Designing a minibinder against mitomycin resistance protein

The target was the mitomycin resistance protein from Burkholderiales, or possibly one domain of it.

Target sequence: MNSAVECEMVIKAPKAATAAECKTLEQLPNIGPSLAADLRLIGIREPRELRGKDAFVLYQKLCAATGQRQDPCVLDTFMAATDFMSGAAAAPWWKYTPQRKLLFGQLT

Starting binder, 94 residues: ESILDKIIKHLVKLAKKFGKENFLNAIEKFIKMLENGEEAQDGIEMMIKILGEENVDKFMIKMMVLTGGDFIRERHIKVLKVVLKKLKKKLASQ

Here is the predicted structure of the unmutated complex.
Amino acid sequence: MNSAVECEMVIKAPKAATAAECKTLEQLPNIGPSLAADLRLIGIREPRELRGKDAFVLYQKLCAATGQRQDPCVLDTFMAATDFMSGAAAAPWWKYTPQRKLLFGQLT
Amino acid sequence: ESILDKIIKHLVKLAKKFGKENFLNAIEKFIKMLENGEEAQDGIEMMIKILGEENVDKFMIKMMVLTGGDFIRERHIKVLKVVLKKLKKKLASQ
Repeated sequence: MNSAVECEMVIKAPKAATAAECKTLEQLPNIGPSLAADLRLIGIREPRELRGKDAFVLYQKLCAATGQRQDPCVLDTFMAATDFMSGAAAAPWWKYTPQRKLLFGQLT
Repeated sequence: ESILDKIIKHLVKLAKKFGKENFLNAIEKFIKMLENGEEAQDGIEMMIKILGEENVDKFMIKMMVLTGGDFIRERHIKVLKVVLKKLKKKLASQ
């Protein structure tokens, strides 16, 4: 069994049920250690800082900071996170793809 | 009992409900689409057409647990391959 990987995944902190309970970036829906580090890279250190932020601007900042076009699912993830911090229910990032395509088209 | 073993048990039940061939083929196609650089959302939409939205949501939530809560293309491909191999083995023994 690959128990080391499985143990790390099980040990991770529980997700926050609401914005008020969300104290760390890793507690955000759809956000694990890698995307939390990405948010810190672009100057987002705490979940409260996402309230009122524009997900597309965050996505553009990340692309600029890394020098790479990010996967479109990263924009979907930021849309879910900013919505959650503004009071929306937690939702998986793949539920945001239709809204993303409507608002921004293809991000090729 | 590991979290991976628990997840495999649930996925075996899903595979039997849908027809194990359809379920395994959908996962295999998703892996190939990710390897080809296609958007993950395109792979999820393909799986929804085959398995229905509810089942794909359950599947993807479990895959996100196994990958640490992020979608990282290369890590997702590795996890999907492990899951596919274990599912094939379990279903062949039944």

The site on the target comprised the tryptophans W93 and W94, the nearby helical residues K95, T97, R100 and K101, the D71–C73 patch, and the stretch from N30 to L35, where a loop enters a helix. All structures and binding outcomes here were computed, not measured. Each round mutated the baseline, meaning the best binder so far.

Round 1 combined V65R, L66K, G68D and V82I. Binder L66 had rested on target M9 and G68 had grazed target K12, G32 and P33, while neither valine had a lasting contact. When these mutations were modeled, the complex was about as stable as before. The binder shifted, giving up target M9 and bringing D68 against target P33, changes that may have offset each other. The baseline stayed.

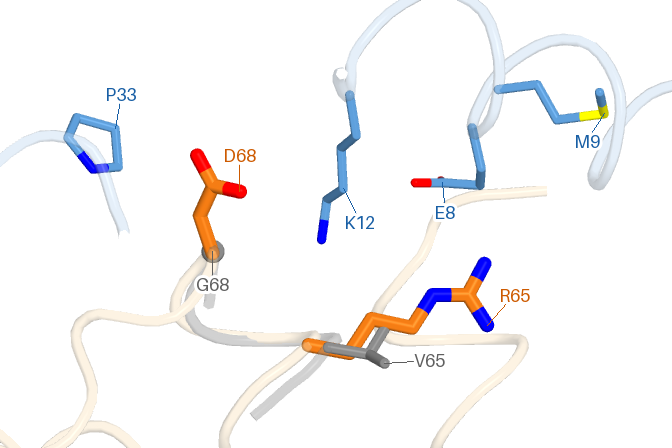
G68D and V65R near target M9, K12 and P33, with old side chains in gray, new ones in orange and target residues in blue. The close-ups each come from a single predicted structure, whose polar contacts are dashed; a bond that most other predictions lack is treated as absent in the text.

Round 2 tried L4F in the binder's first helix, where the leucine had no steady target contact. Binding-wise, the variant was predicted to be essentially unchanged, and it was not kept. The phenylalanine did not engage the target either.

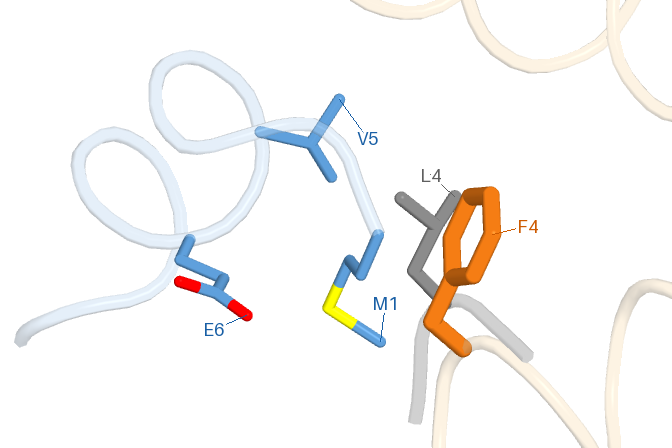
L4F with target M1, V5 and E6.

Round 3 made E39D, I44V, K62L and V65K. Binder loop residue E39 had touched target P72 and R100, I44 had lain on both target tryptophans, and the other two had no steady partners. The predicted outcome was a gain of affinity, and this became the baseline. The shorter D39 kept target P72 and paired with target R69, despite nearing the like-charged D71. V44 still reached the tryptophans, binder A40 gained a backbone hydrogen bond to target D71, and binder Q41 bonded to target R100. Shorter side chains may have seated this segment better, though no mutation was isolated.

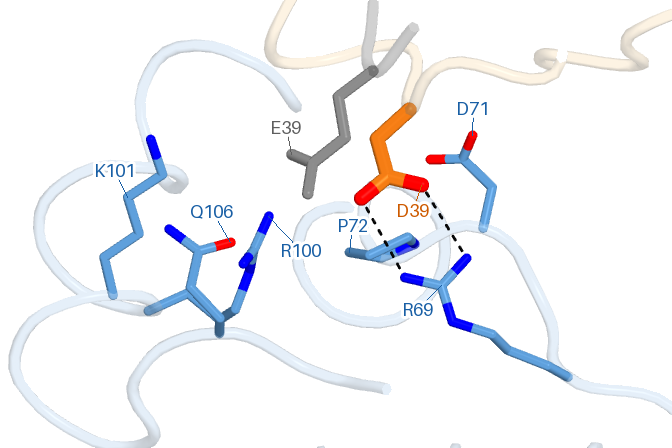
E39D with target R69, D71, P72 and R100.

Round 4 tested A40P at the start of the binder's third helix, where alanine had touched target C73 and W93 and bonded through its backbone to target D71. In the model, the complex was strongly destabilized, and the baseline stood. P40 only leaned on target D71, and binder D39 lost its salt bridge. Proline has no amide hydrogen to donate, which probably mattered in this arrangement of the helix.

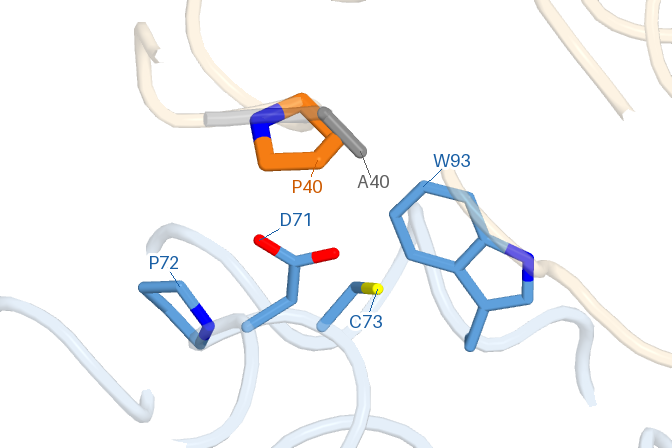
A40P with target D71, C73 and W93.

Round 5 combined A40P with Q41G and L51F. Beside A40 and its contacts, binder Q41 had touched target T97 and hydrogen-bonded to target R100, while L51 had no steady contact. Predicted binding improved, and all three were carried forward. P40 now met target C73, and binder D39 and D42 formed salt bridges with target R100 and K101, respectively. The proline's effect evidently depended on context. Removing the neighboring glutamine may have given it room, although L51F could also have contributed.

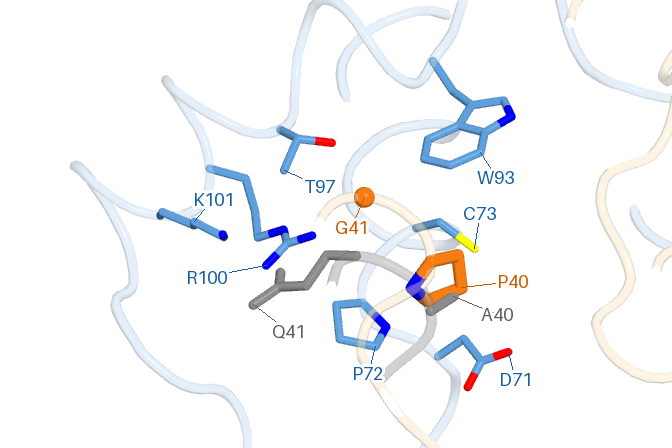
A40P and Q41G with target C73, W93, T97 and R100.

Round 6 introduced P40M, M60L, G68Q and G69L. Binder P40 had touched target C73 and M60 target W94. In the binder's loop, G68 had only brushed the target, and G69 had shared a backbone hydrogen bond with target G32. The prediction was a loss of affinity, so none was kept. M40 moved to target W93, L60 stayed on W94, and Q68 and L69 reached target M9 and I31. Binder D70 and R75, however, lost contacts with target L35 and S34, suggesting that added bulk had displaced the loop.

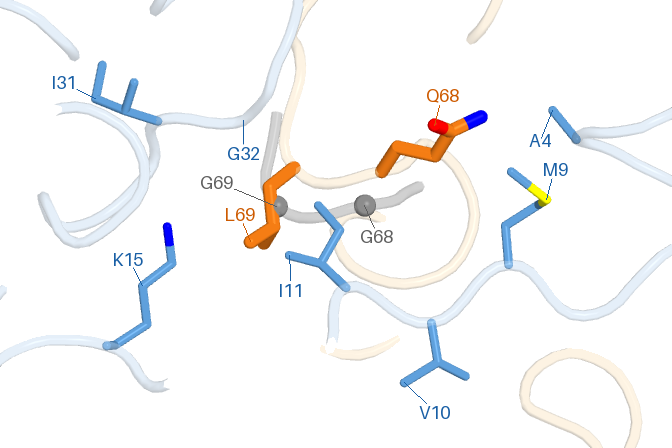
G68Q and G69L with target M9, I31 and G32.

Round 7 made E45R, D57E, F71Y and K78Y. Binder D57 had bonded to target W94 and K95, and F71 had lain against target C73 and W93. The others had no regular partners. Modeling showed a much less stable complex, and the set was dropped. E57 touched target W94 but lost both polar bonds, Y71 lost target W93, and R45 sat near target K101. Lost bonds and repulsion between positive charges were both plausible causes.

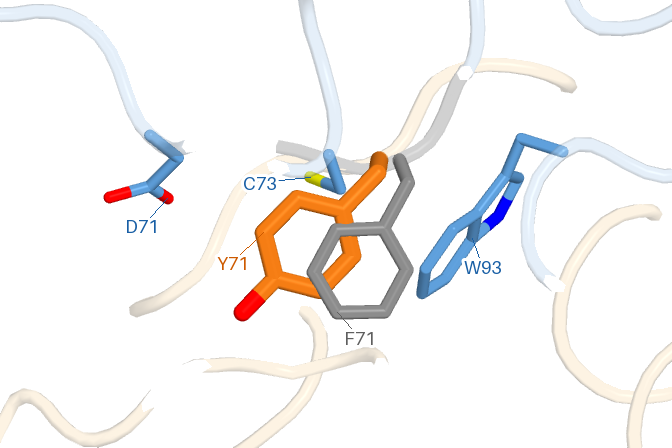
F71Y with target D71, C73 and W93.

Round 8 tried K78R in the binder's fifth helix, at a position with no steady target contact. Computed binding was about the same, leaving the baseline in place. Arginine preserved the charge and found no partner, and the bond from binder G69 to target G32 disappeared at no evident cost.

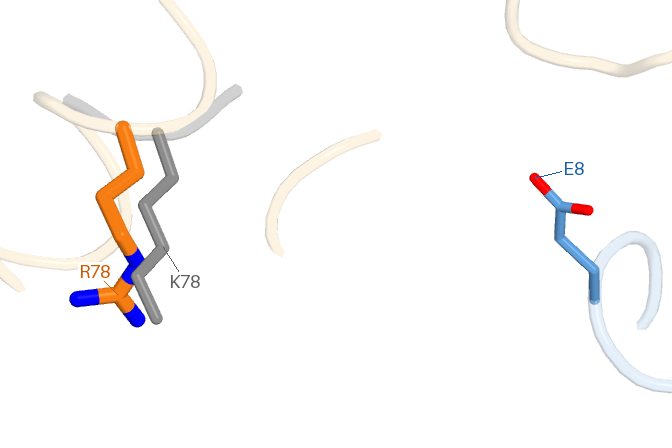
K78R with target E8.

Round 9 tested F23A in the binder's second helix, where the phenylalanine had no steady target contact. The predicted result was higher affinity, and the mutation joined the baseline. A23 also lay away from the target, but binder M64 gained contact with target N30. The binder's helices may have repacked, though the contacts did not establish a cause.

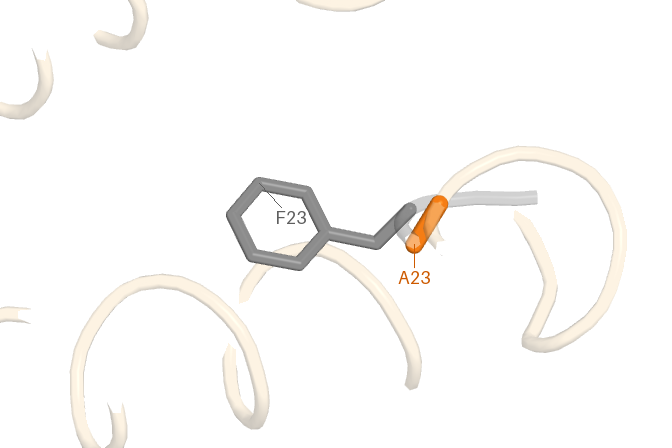
F23A, with no target residue near enough to draw.

Round 10 made M64Q in the binder's fourth helix, where methionine had spanned target N30, W93 and W94. When it was modeled, the stability of the complex was little affected, and methionine stayed. Glutamine kept target W94 and hydrogen-bonded to target N30, perhaps compensating for the lost W93 contact.

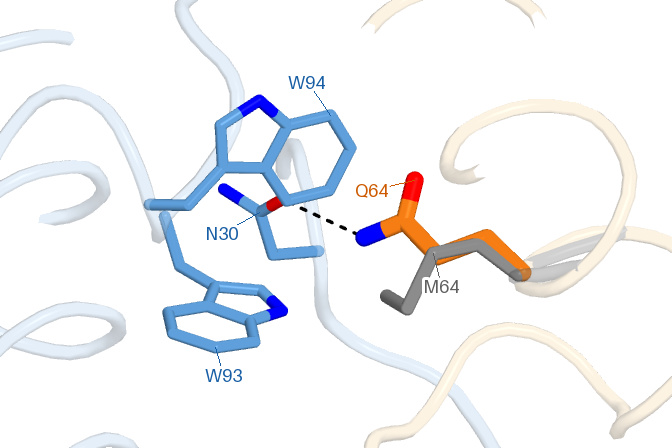
M64Q with target N30, W93 and W94.

Round 11 combined G41L, V44I and E53G. Binder G41 had skimmed target W93 and T97, V44 had touched both tryptophans, and E53 had paired with target K95. Predicted binding was severely impaired, and the variant was discarded. L41 pressed on target T97 and P98, I44 lost target W93, and the salt bridge from position 53 vanished. Larger side chains may have pushed the third helix out of place, compounding the loss of charge.

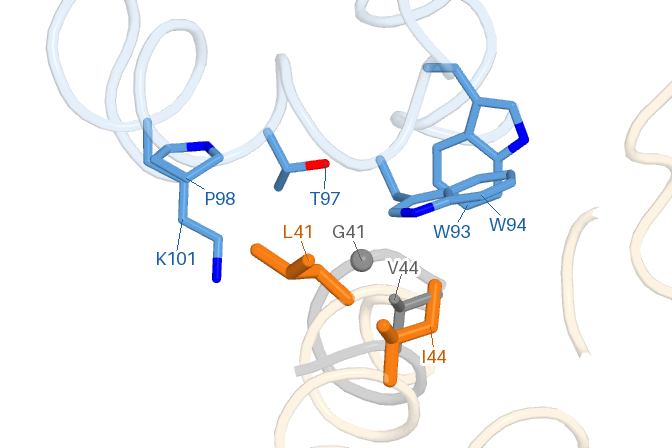
G41L and V44I with target W93, W94, T97 and P98.

Round 12 tried P40H, replacing a proline that sat against target C73 and W93. Affinity was predicted to fall, so proline remained. Histidine restored the backbone bond to target D71, but binder D39 came near that same acid, binder F71 lost target C73, and binder D70 lost target L35. The larger ring probably disturbed its neighbors.

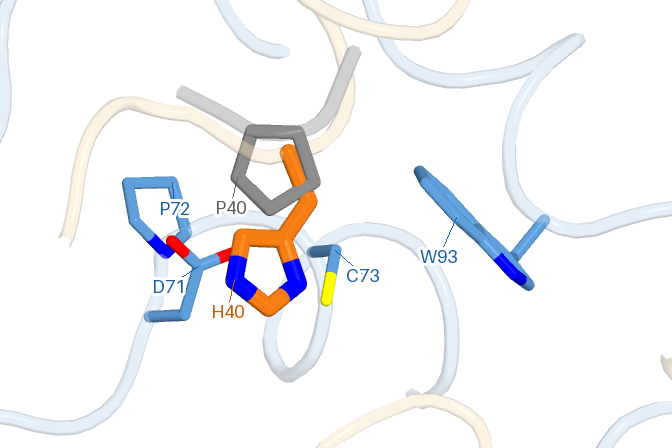
P40H with target D71, C73 and W93.

Round 13 introduced D57G, F71W and R73N. Binder D57 had held target W94 and K95, F71 had touched target C73 and W93, and R73 had formed a salt bridge with target D71. The modeled complex was destabilized, and the baseline stood. Both salt bridges were gone, and binder W71 reached only target W93. The missing charge pairs were a likely cause, but could not be separated from the change of ring.

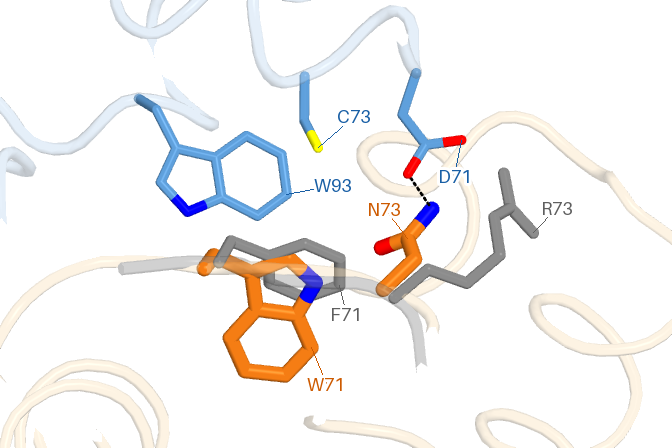
F71W and R73N with target D71, C73 and W93.

Round 14 made E53H, I61D and F71L. Binder E53 had paired with target K95, I61 had rested on target W94, and F71 on target C73 and W93. The variant was expected to bind more weakly and was set aside. L71 kept both partners, whereas H53 lost the salt bridge and D61 scarcely reached target W94. This pointed to positions 53 and 61, an acid being a poor cover for an aromatic face.

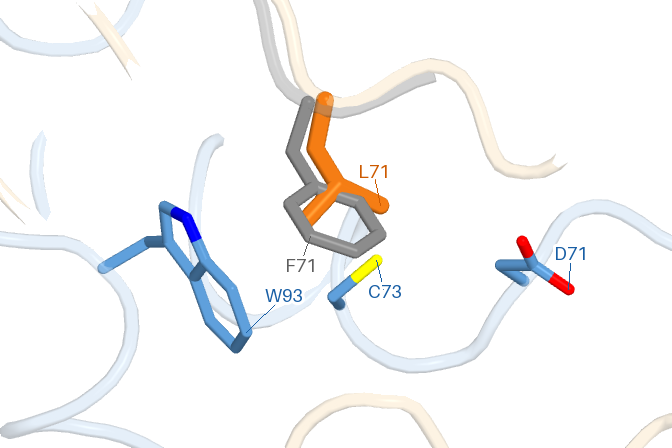
F71L with target D71, C73 and W93.

Round 15 tested D70A alone. This aspartate in the binder's loop had hydrogen-bonded to the backbone of target G32, S34 and L35. The computed outcome was a loss of affinity, and aspartate was retained. Alanine merely touched target L35, and binder G69, I72 and R75 also lost contacts. The carboxylate probably capped the exposed amides at the start of the target helix and anchored the loop, which a methyl group cannot do.

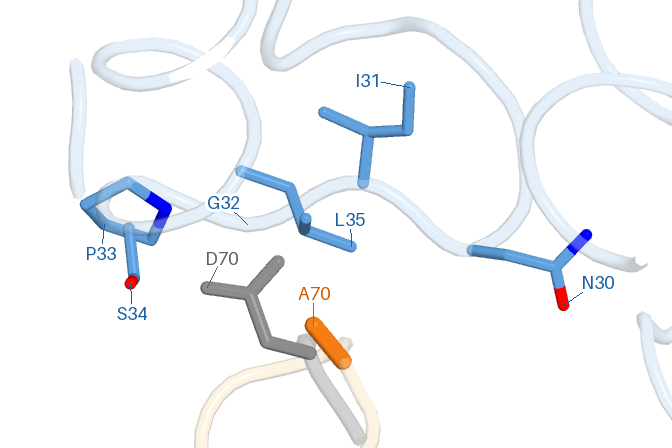
D70A with target G32, S34 and L35.

Round 16 combined D39P, E53R and I72V. Binder D39 had touched target P72 and paired with R100, E53 had paired with target K95, and I72 had lain on target S34. Once modeled, the complex was less stable, and nothing was carried forward. P39 kept target P72, but both salt bridges were lost and V72 hardly reached target S34. A new pairing of binder E45 with target K101 apparently did not make up the difference.

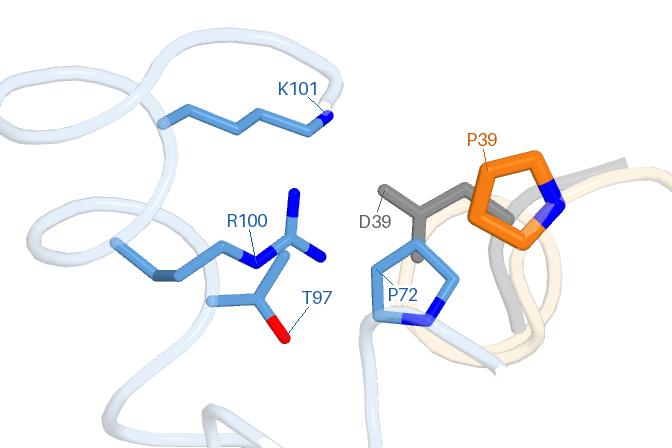
D39P with target P72, R100 and K101.

Round 17 joined two reversions, D39E and P40A, with I61D. Binder D39 had engaged target P72 and R100, P40 target C73 and W93, and I61 target W94. Binding was impaired in the prediction, so the baseline held. E39 kept its partners but approached the negative target D76, A40 lost target C73, and D61 again fell short of target W94. Poorer nonpolar packing and charge repulsion may both have contributed.

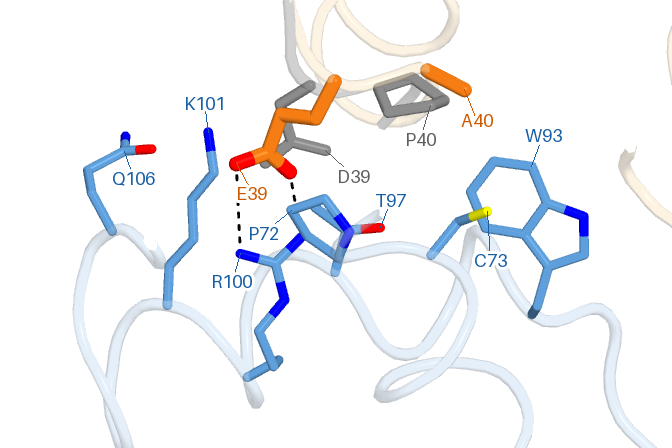
D39E and P40A with target P72, C73, W93 and R100.

Round 18 made H10L, K49N, I50V and R73P. Of these binder residues, only R73 had steadily engaged the target, pairing with its D71. Lower affinity was predicted, and the set was dropped. P73 settled on target C73 and W93, while binder P40 lost the former and binder V44 and M64 the latter. The missing salt bridge and this rearrangement were plausible causes, though the other mutations might have altered the fold.

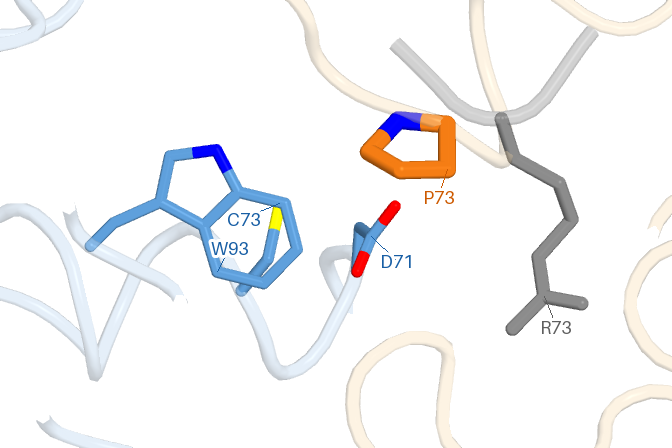
R73P with target D71, C73 and W93.

Round 19 tried G41A, where glycine had only grazed target W93 and T97. The modeled complex was about equally stable, and glycine stayed. Alanine made fuller contact with both residues, suggesting that a methyl group fitted here without adding much.

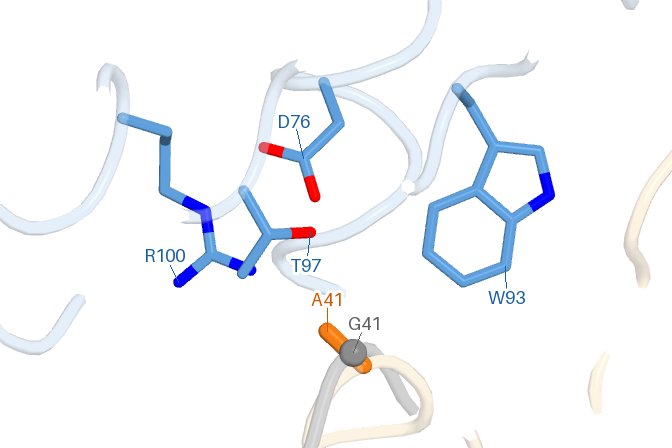
G41A with target W93, T97 and R100.

The best design overall was the baseline set in round 9, carrying F23A, E39D, A40P, Q41G, I44V, L51F, K62L and V65K. It was predicted to bind far better than the starting binder, and its interface was modeled with confidence.

Final sequence: ESILDKIIKHLVKLAKKFGKENALNAIEKFIKMLENGEDPGDGVEMMIKIFGEENVDKFMILMMKLTGGDFIRERHIKVLKVVLKKLKKKLASQ

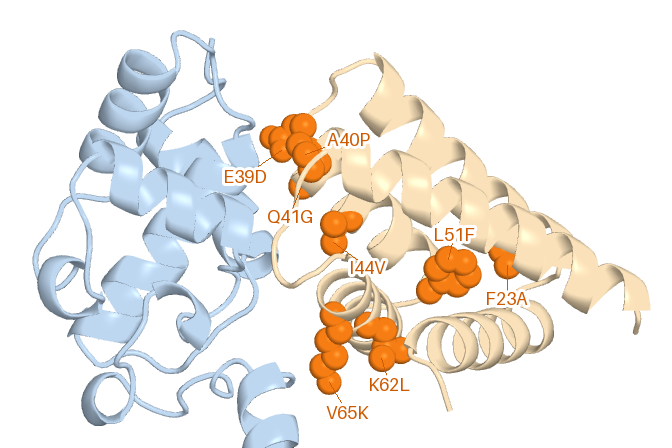
The whole final complex, with the target in pale blue, the binder in pale orange and side chains that differ from the start as orange spheres.

Overall, the predictions favored a binder that covered target W93 and W94 with nonpolar side chains, here P40, V44, M60, I61, M64 and F71, with glutamine tolerated at 64. Around that patch they favored complementary charges: binder D39 and D42 facing target R100 and K101, binder E53 and D57 facing target K95, and binder R73 facing target D71. Support for these pairs came from contacts and combined mutations, whereas a single mutation showed the value of binder D70 against the target backbone at G32, S34 and L35.

The predictions also favored compact residues at the start of the binder's third helix, with proline at 40 followed by glycine or alanine, and alanine at 23 away from the interface. They disfavored histidine at 40, proline there without its accompanying mutations, and removal of the D70 carboxylate. Less directly, they argued against leucine at 41, bulk at 68 and 69, an acid at 61 beside target W94, a positive charge near target K101, and giving up the salt bridges to target K95 and D71.